# An antibody Fv against an XRE family transcriptional regulator

Target, from Hyphomicrobiales: MTPEQCRAARGWLDWSQDNLASAAHVSLSTVRDFEKSRHVPIANNLAAMEAALEMQGIVFVDDGGTYGITYAKPEKEQGALDGIN

Starting Fv, each chain numbered sequentially: VH: EVQLVESGGGVVQPGRSLRLSCAASGFTFSSYQMHWVRQAPGKGLEWVAVILLNGRYKYYADSVKGRFTISRDNSKSTLYLQMNNLRAEDTAVYYCARIELFFSPSSGGIIVKGSYWGQGTLVTVSS VL: QSVLTQPPSVSAAPGQKVTISCSGSSSIVNISTVSWYQQLPGTAPKLLIYDSSKRPSGIPDRFSGSKSGTSATLGITGLQTGDEADYYCGTPTINPPTLVFGGGTKLTVL

Predicted structure:
């Protein structure tokens, strides 16, 4: 996860930096300093931030220098098609 | 309709291994975190493990850490539990579950937004 | 220890109200939510209450939940013989994200 991906993921979820800090159980300054490219968190804190965002449906993309995020939508939007049982 | 069907349970001796499978249908499997929960005969529920969407992040109960491995194959909509070095205390019904752990900004914590469970598979570890 | 404590059993007559308590340790940092599960005999658990007080679709309003501090309560009004089951409270943890269950409460409908 890059700082840009973290900001994009928070933007998609409409999360504040404080929301991510709470969800990952890290300090607000850890999130803020990472997103400003001031400090790379220790491996456990970075993993906790990534896992918190993935738990919401965010998937981080890093494919040969192409960086982005995708969002795994809840099944409710697809439930009508599956209702053809 | 969300369906989860566990298989691979049986009777084994202590120190042996089993691999459980869970076939998922009725939903986009790759979009959901998946869990194993077990229940010893006549006992309560014990959470065992979770695996996130891509299989990169996995978390385990202390009672199984180092012995059990959760995995998934999103192309086959299948969840797995590899159980090594089985002990008598691992005897339980093992449930495959789609449990939606979700951070709620309004509550300030993680909530269980939904849960769907299979009927379970029995593992008996007996000398 | 992050143990959720429930009474082993409760009982009441049909039509009455029963409450089931769930108490956690204060060492559960930033965990404020409780879920409740019903397990009918020989079946998998079913979610009754999430986010301490919310009902999933299809759960009748005679099931209610509340939370105060590190304690939570499941309430069942208009008790029916079909409510005889085991009831579990659960709470997620943060970092790592896991799920902790209480020991369970057997409800007997007399």

All structures and binding effects described here are computed, not measured.

## Heavy CDR1 and the light-chain loops

Q: What do heavy S31Y and light P97I do to the starting design?

A: They are predicted to boost binding, and this variant becomes the reference. Heavy Ser31 only grazes target Ala72, whereas tyrosine lies against Ala72 and Glu75, and heavy Tyr32 gains a hydrogen bond to Glu75. Light residue 97 shifts from target Met55 to Ala51. Either change could be responsible.

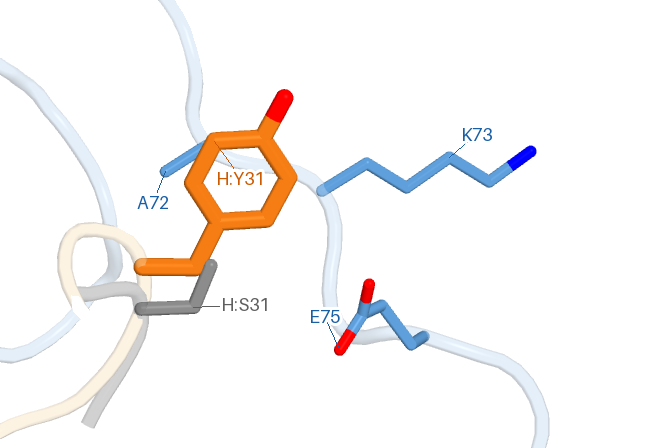
Heavy S31Y near target Ala72, Lys73 and Glu75, with the old side chain gray, the new one orange and target residues blue. Here and below, any dashes link polar atoms that lie close in one sampled model; the text counts only contacts that most of the models share.

Q: What happens with light S57G and light N95R?

A: The modelled interface improves, giving a new reference. Light Asn95 hydrogen-bonds to the backbone of target Ala24. The longer arginine bonds to Asn45 and the backbones of His25 and Asn44, and rests against His25, Asn45 and Ala48. Light Gly57 merely brushes target Leu81 and Gly83.

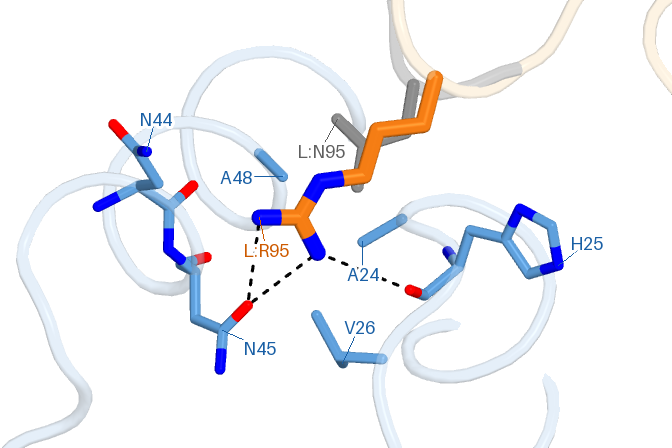
Light N95R among target Ala24, His25, Asn44, Asn45 and Ala48.

Q: Does reversing one change, with light G57S, matter?

A: The variant scores level with the reference, which stays. The restored serine makes no steady target contact, so the previous gain appears to belong to light Arg95.

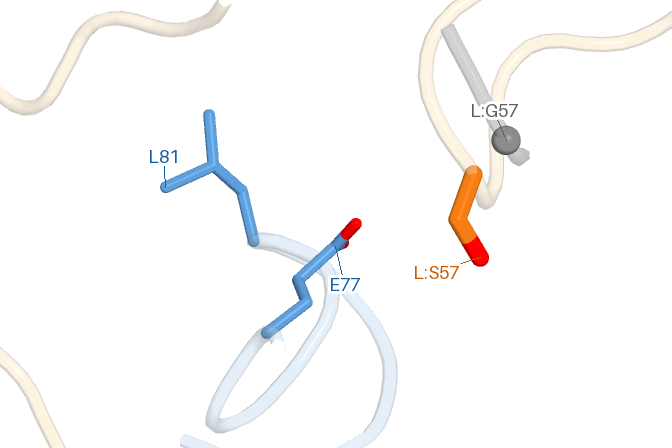
Light G57S near target Glu77 and Leu81.

Q: How do heavy T28I and light R95Y fare?

A: This variant is expected to be a much weaker binder and is dropped. Heavy Ile28 touches target Glu75 but loses threonine's hydrogen bonds to it. Light Tyr95 keeps only contact with target His25. Both changes sacrifice hydrogen bonds, which probably explains the fall, though their shares are unknown.

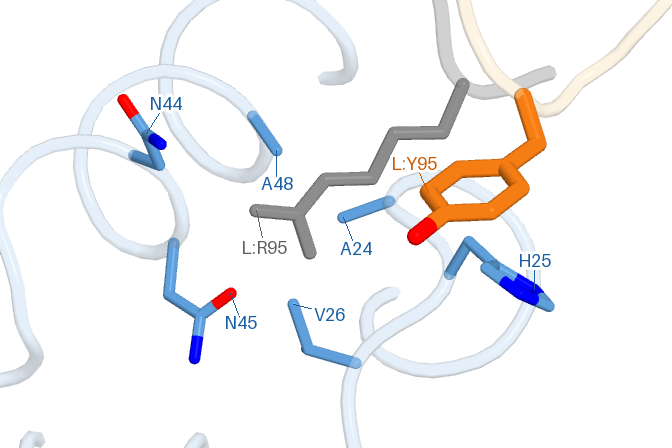
Light R95Y beside target His25, Asn44, Asn45 and Ala48.

## Heavy CDR2 and accompanying sites

Q: What follows from heavy N54S alone?

A: It outperforms the reference in silico and replaces it. Asparagine hardly reaches target Glu54, but serine hydrogen-bonds to it through backbone and side chain. Heavy Leu52 and Leu53 also close in on Glu54, suggesting that the smaller residue lets the loop settle. The gain comes despite heavy Arg56 losing its salt bridge to target Glu50.

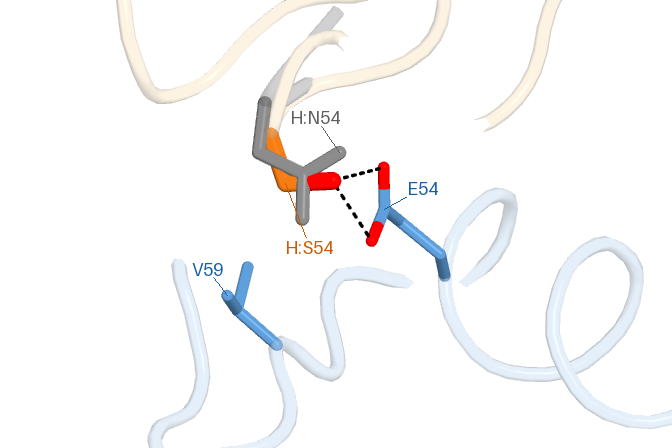
Heavy N54S beside target Glu54 and Val59.

Q: And if heavy S54N is paired with light Y50K?

A: The pair scores below the reference and is discarded. Heavy Asn54 gives up the hydrogen bonds to target Glu54, although the Glu50 salt bridge returns. Light Lys50, in the framework, only skims target Asp82. Given the previous variant, losing serine is the likely cause.

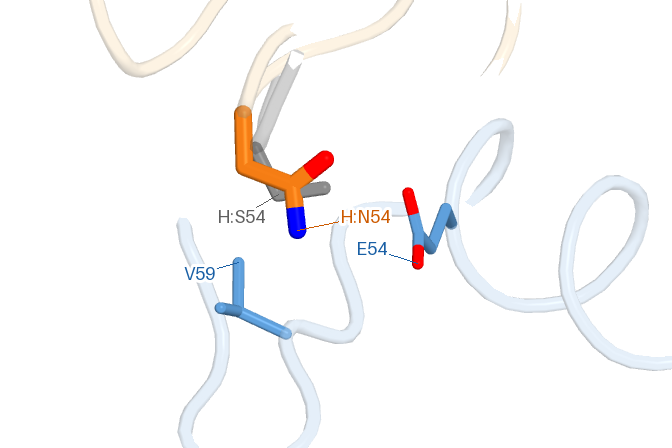
Heavy S54N beside target Glu54 and Val59.

Q: What about heavy L52F with light R95N?

A: The modelled interface deteriorates, so neither is kept. Heavy Phe52 trades target Ala51 for Met55 while still touching Glu54. Light Asn95 retains only contact with target His25, and light Ile97 loses Ala51 and Met55, both of which it touches in the reference. Removing arginine plausibly hurts, but the phenylalanine may too.

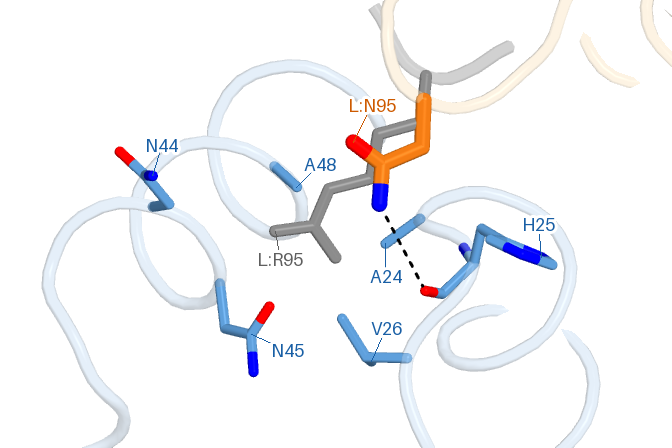
Light R95N near target His25, Asn44, Asn45 and Ala48.

## The CDR3 loops and accompanying sites

Q: How does the interface respond to heavy F102W and light I94F?

A: Predicted binding is essentially unchanged, and the reference stands. Heavy Trp102 meets target Gln56 as phenylalanine does. Light Phe94 keeps target His25 and exchanges Ala24 for Ala23. The extra bulk seems tolerated but unrewarded.

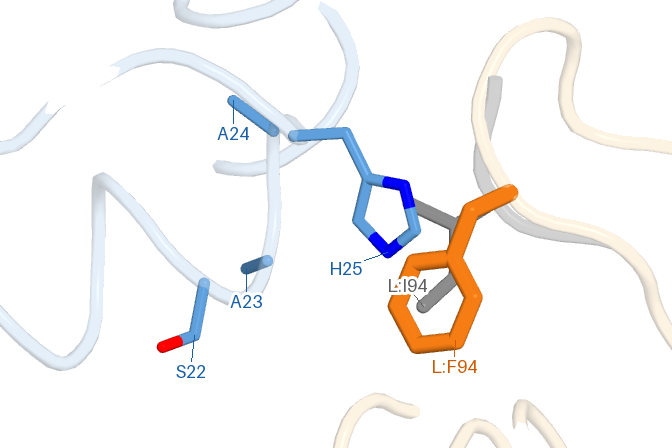
Light I94F beside target Ala23, Ala24 and His25.

Q: What comes of heavy Y31R and heavy P105V?

A: The variant performs about like the reference in silico and is not adopted. Heavy Arg31 still covers target Ala72 and Glu75 and adds a hydrogen bond to the Lys73 backbone, while heavy Tyr32 loses one to Glu75. Heavy Val105, nonpolar like proline, preserves contact with target Trp15 and Asn19.

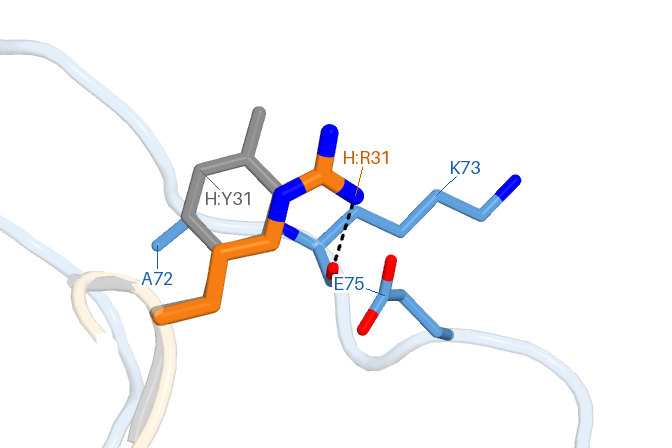
Heavy Y31R near target Ala72, Lys73 and Glu75.

Q: Where do heavy L53F and heavy P105N lead?

A: They are predicted to diminish binding sharply, and are set aside. Heavy Phe53 keeps leucine's contacts with target Glu54, Gly57 and Val59. Heavy Asn105 hydrogen-bonds to target Asn19 but leaves Trp15, and light Ile97 loses Ala51 and Met55. A polar residue may suit the tryptophan poorly, or the bulky ring may shift the Fv; the contacts do not settle which.

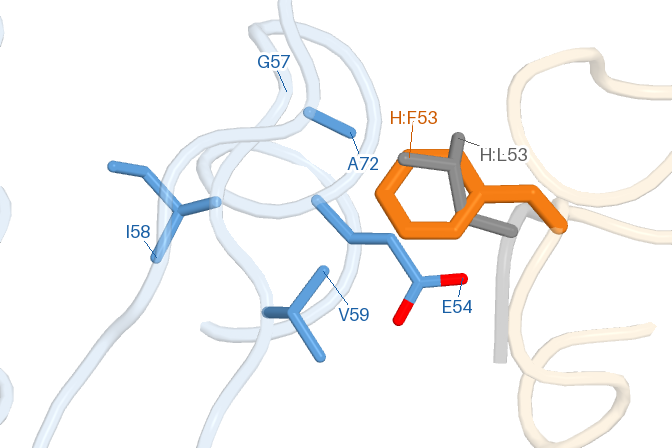
Heavy L53F beside target Glu54, Gly57 and Val59.

Q: What is the effect of heavy S54D and heavy I110P?

A: This variant underperforms in silico and is not kept. Heavy Asp54 retains the backbone hydrogen bond to target Glu54 but places a negative charge beside it. Heavy Pro110 loses isoleucine's contact with target Met55. Repulsion and lost nonpolar contact may both contribute.

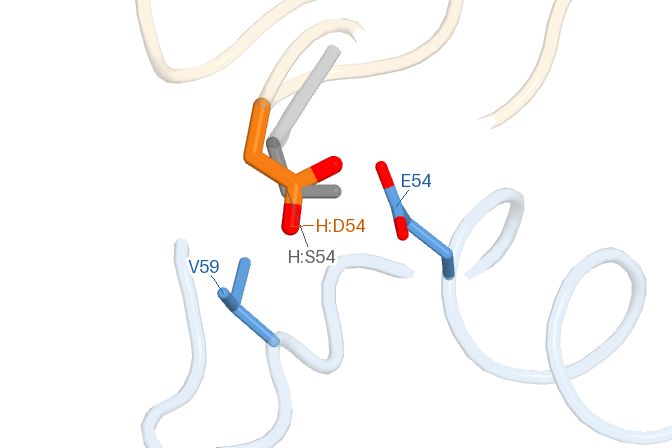
Heavy S54D near target Glu54 and Val59.

Q: Do heavy E100R and light I94Y make a difference?

A: The modelled interface is about as good as before, so the reference remains. Heavy Arg100 removes a like-charge pairing with target Glu77 and touches Pro74. Light Tyr94 meets target Ala23 and His25, as phenylalanine does. The contacts do not explain why relieving the repulsion brings no net gain.

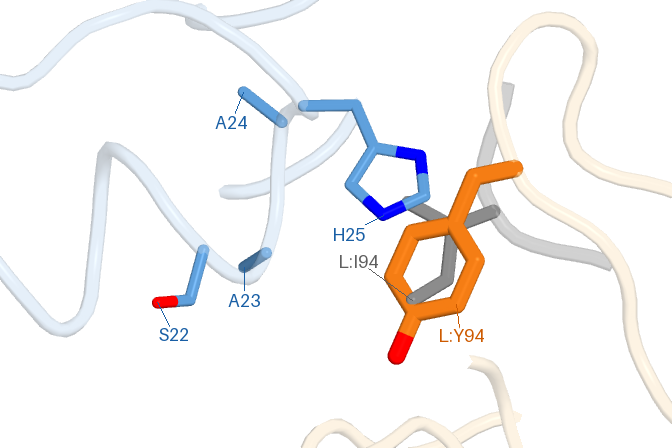
Light I94Y beside target Ala23, Ala24 and His25.

## The heavy-chain loops and the light framework

Q: How do heavy Y57V and light Y50R compare with the reference?

A: A weaker binder is expected, and both changes are dropped. Heavy Tyr57 hydrogen-bonds to target Glu50 and spans Glu50, Ala51 and Glu54; the short valine reaches only Ala51. Light residue 50 has no steady target contact either way, which points to the heavy change.

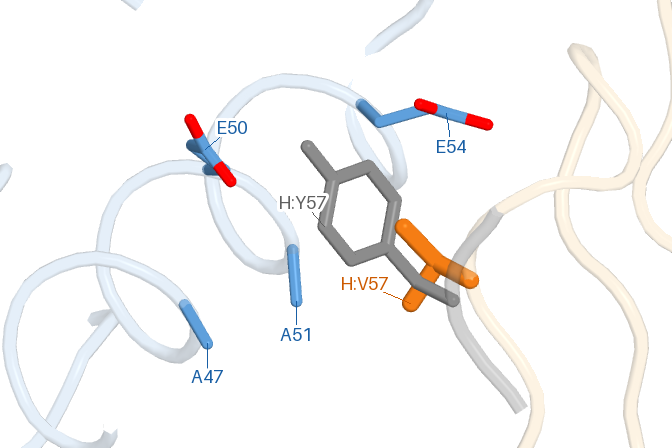
Heavy Y57V near target Glu50, Ala51 and Glu54.

Q: What about heavy L53A with light Y50H?

A: The variant scores below the reference, which is retained. Heavy Ala53 keeps the backbone hydrogen bond to target Glu54 but loses leucine's snug fit against Glu54, Gly57 and Val59. Light His50 makes no lasting target contact, so the shortened heavy side chain is the likelier cause.

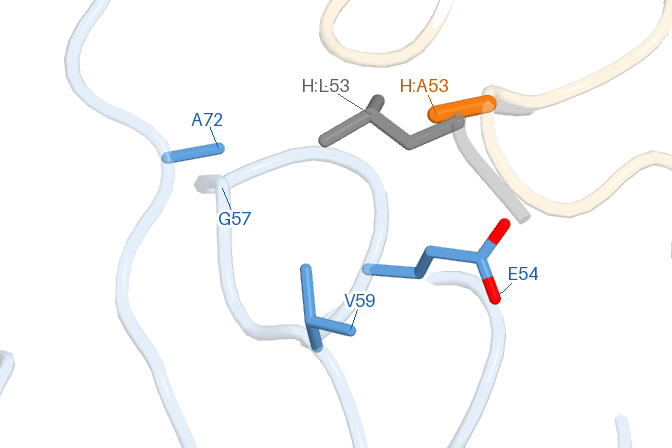
Heavy L53A near target Glu54, Gly57 and Val59.

Q: What do heavy Y31F and light Y50D do?

A: Predicted binding holds steady, and the reference stays. Heavy Phe31 still lies against target Ala72 and Glu75, suggesting that tyrosine's hydroxyl is dispensable. Light Asp50 does not engage the target.

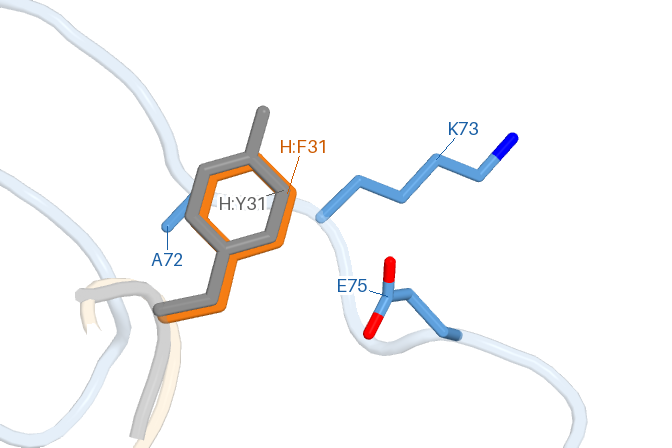
Heavy Y31F near target Ala72, Lys73 and Glu75.

## The whole interface

The best design carries heavy S31Y and N54S with light S57G, N95R and P97I. It scores far above the start, and its interface is predicted with confidence.

Its sequence: VH: EVQLVESGGGVVQPGRSLRLSCAASGFTFSYYQMHWVRQAPGKGLEWVAVILLSGRYKYYADSVKGRFTISRDNSKSTLYLQMNNLRAEDTAVYYCARIELFFSPSSGGIIVKGSYWGQGTLVTVSS VL: QSVLTQPPSVSAAPGQKVTISCSGSSSIVNISTVSWYQQLPGTAPKLLIYDSSKRPGGIPDRFSGSKSGTSATLGITGLQTGDEADYYCGTPTIRPITLVFGGGTKLTVL

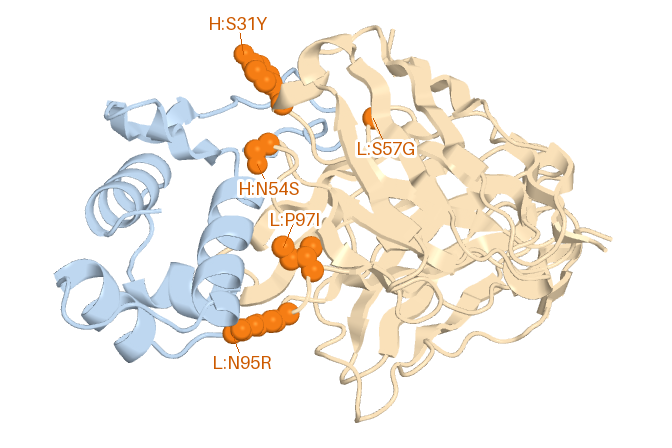
The final complex, with the target pale blue, the binder pale orange and side chains that differ from the start as orange spheres.

The predictions most clearly favor arginine at light 95, reaching target His25, Asn44 and Asn45, and a small, neutral serine at heavy 54, hydrogen-bonding to target Glu54.

Paired changes give more tentative support to heavy Tyr57 at target Glu50, heavy Leu53 against Gly57 and Val59, and heavy Thr28 at Glu75. Nonpolar side chains appear to suit heavy 105 at target Trp15, and heavy 110 and light 97 around Met55. Heavy Phe103 also lies against Trp15, though it is never varied. Heavy 31 accepts tyrosine, phenylalanine or arginine, while larger rings at heavy 102 and light 94 bring no net gain.

The predictions argue against placing an acid beside target Glu54, shortening heavy 53 or 57, and giving up the hydrogen bonds of light Arg95.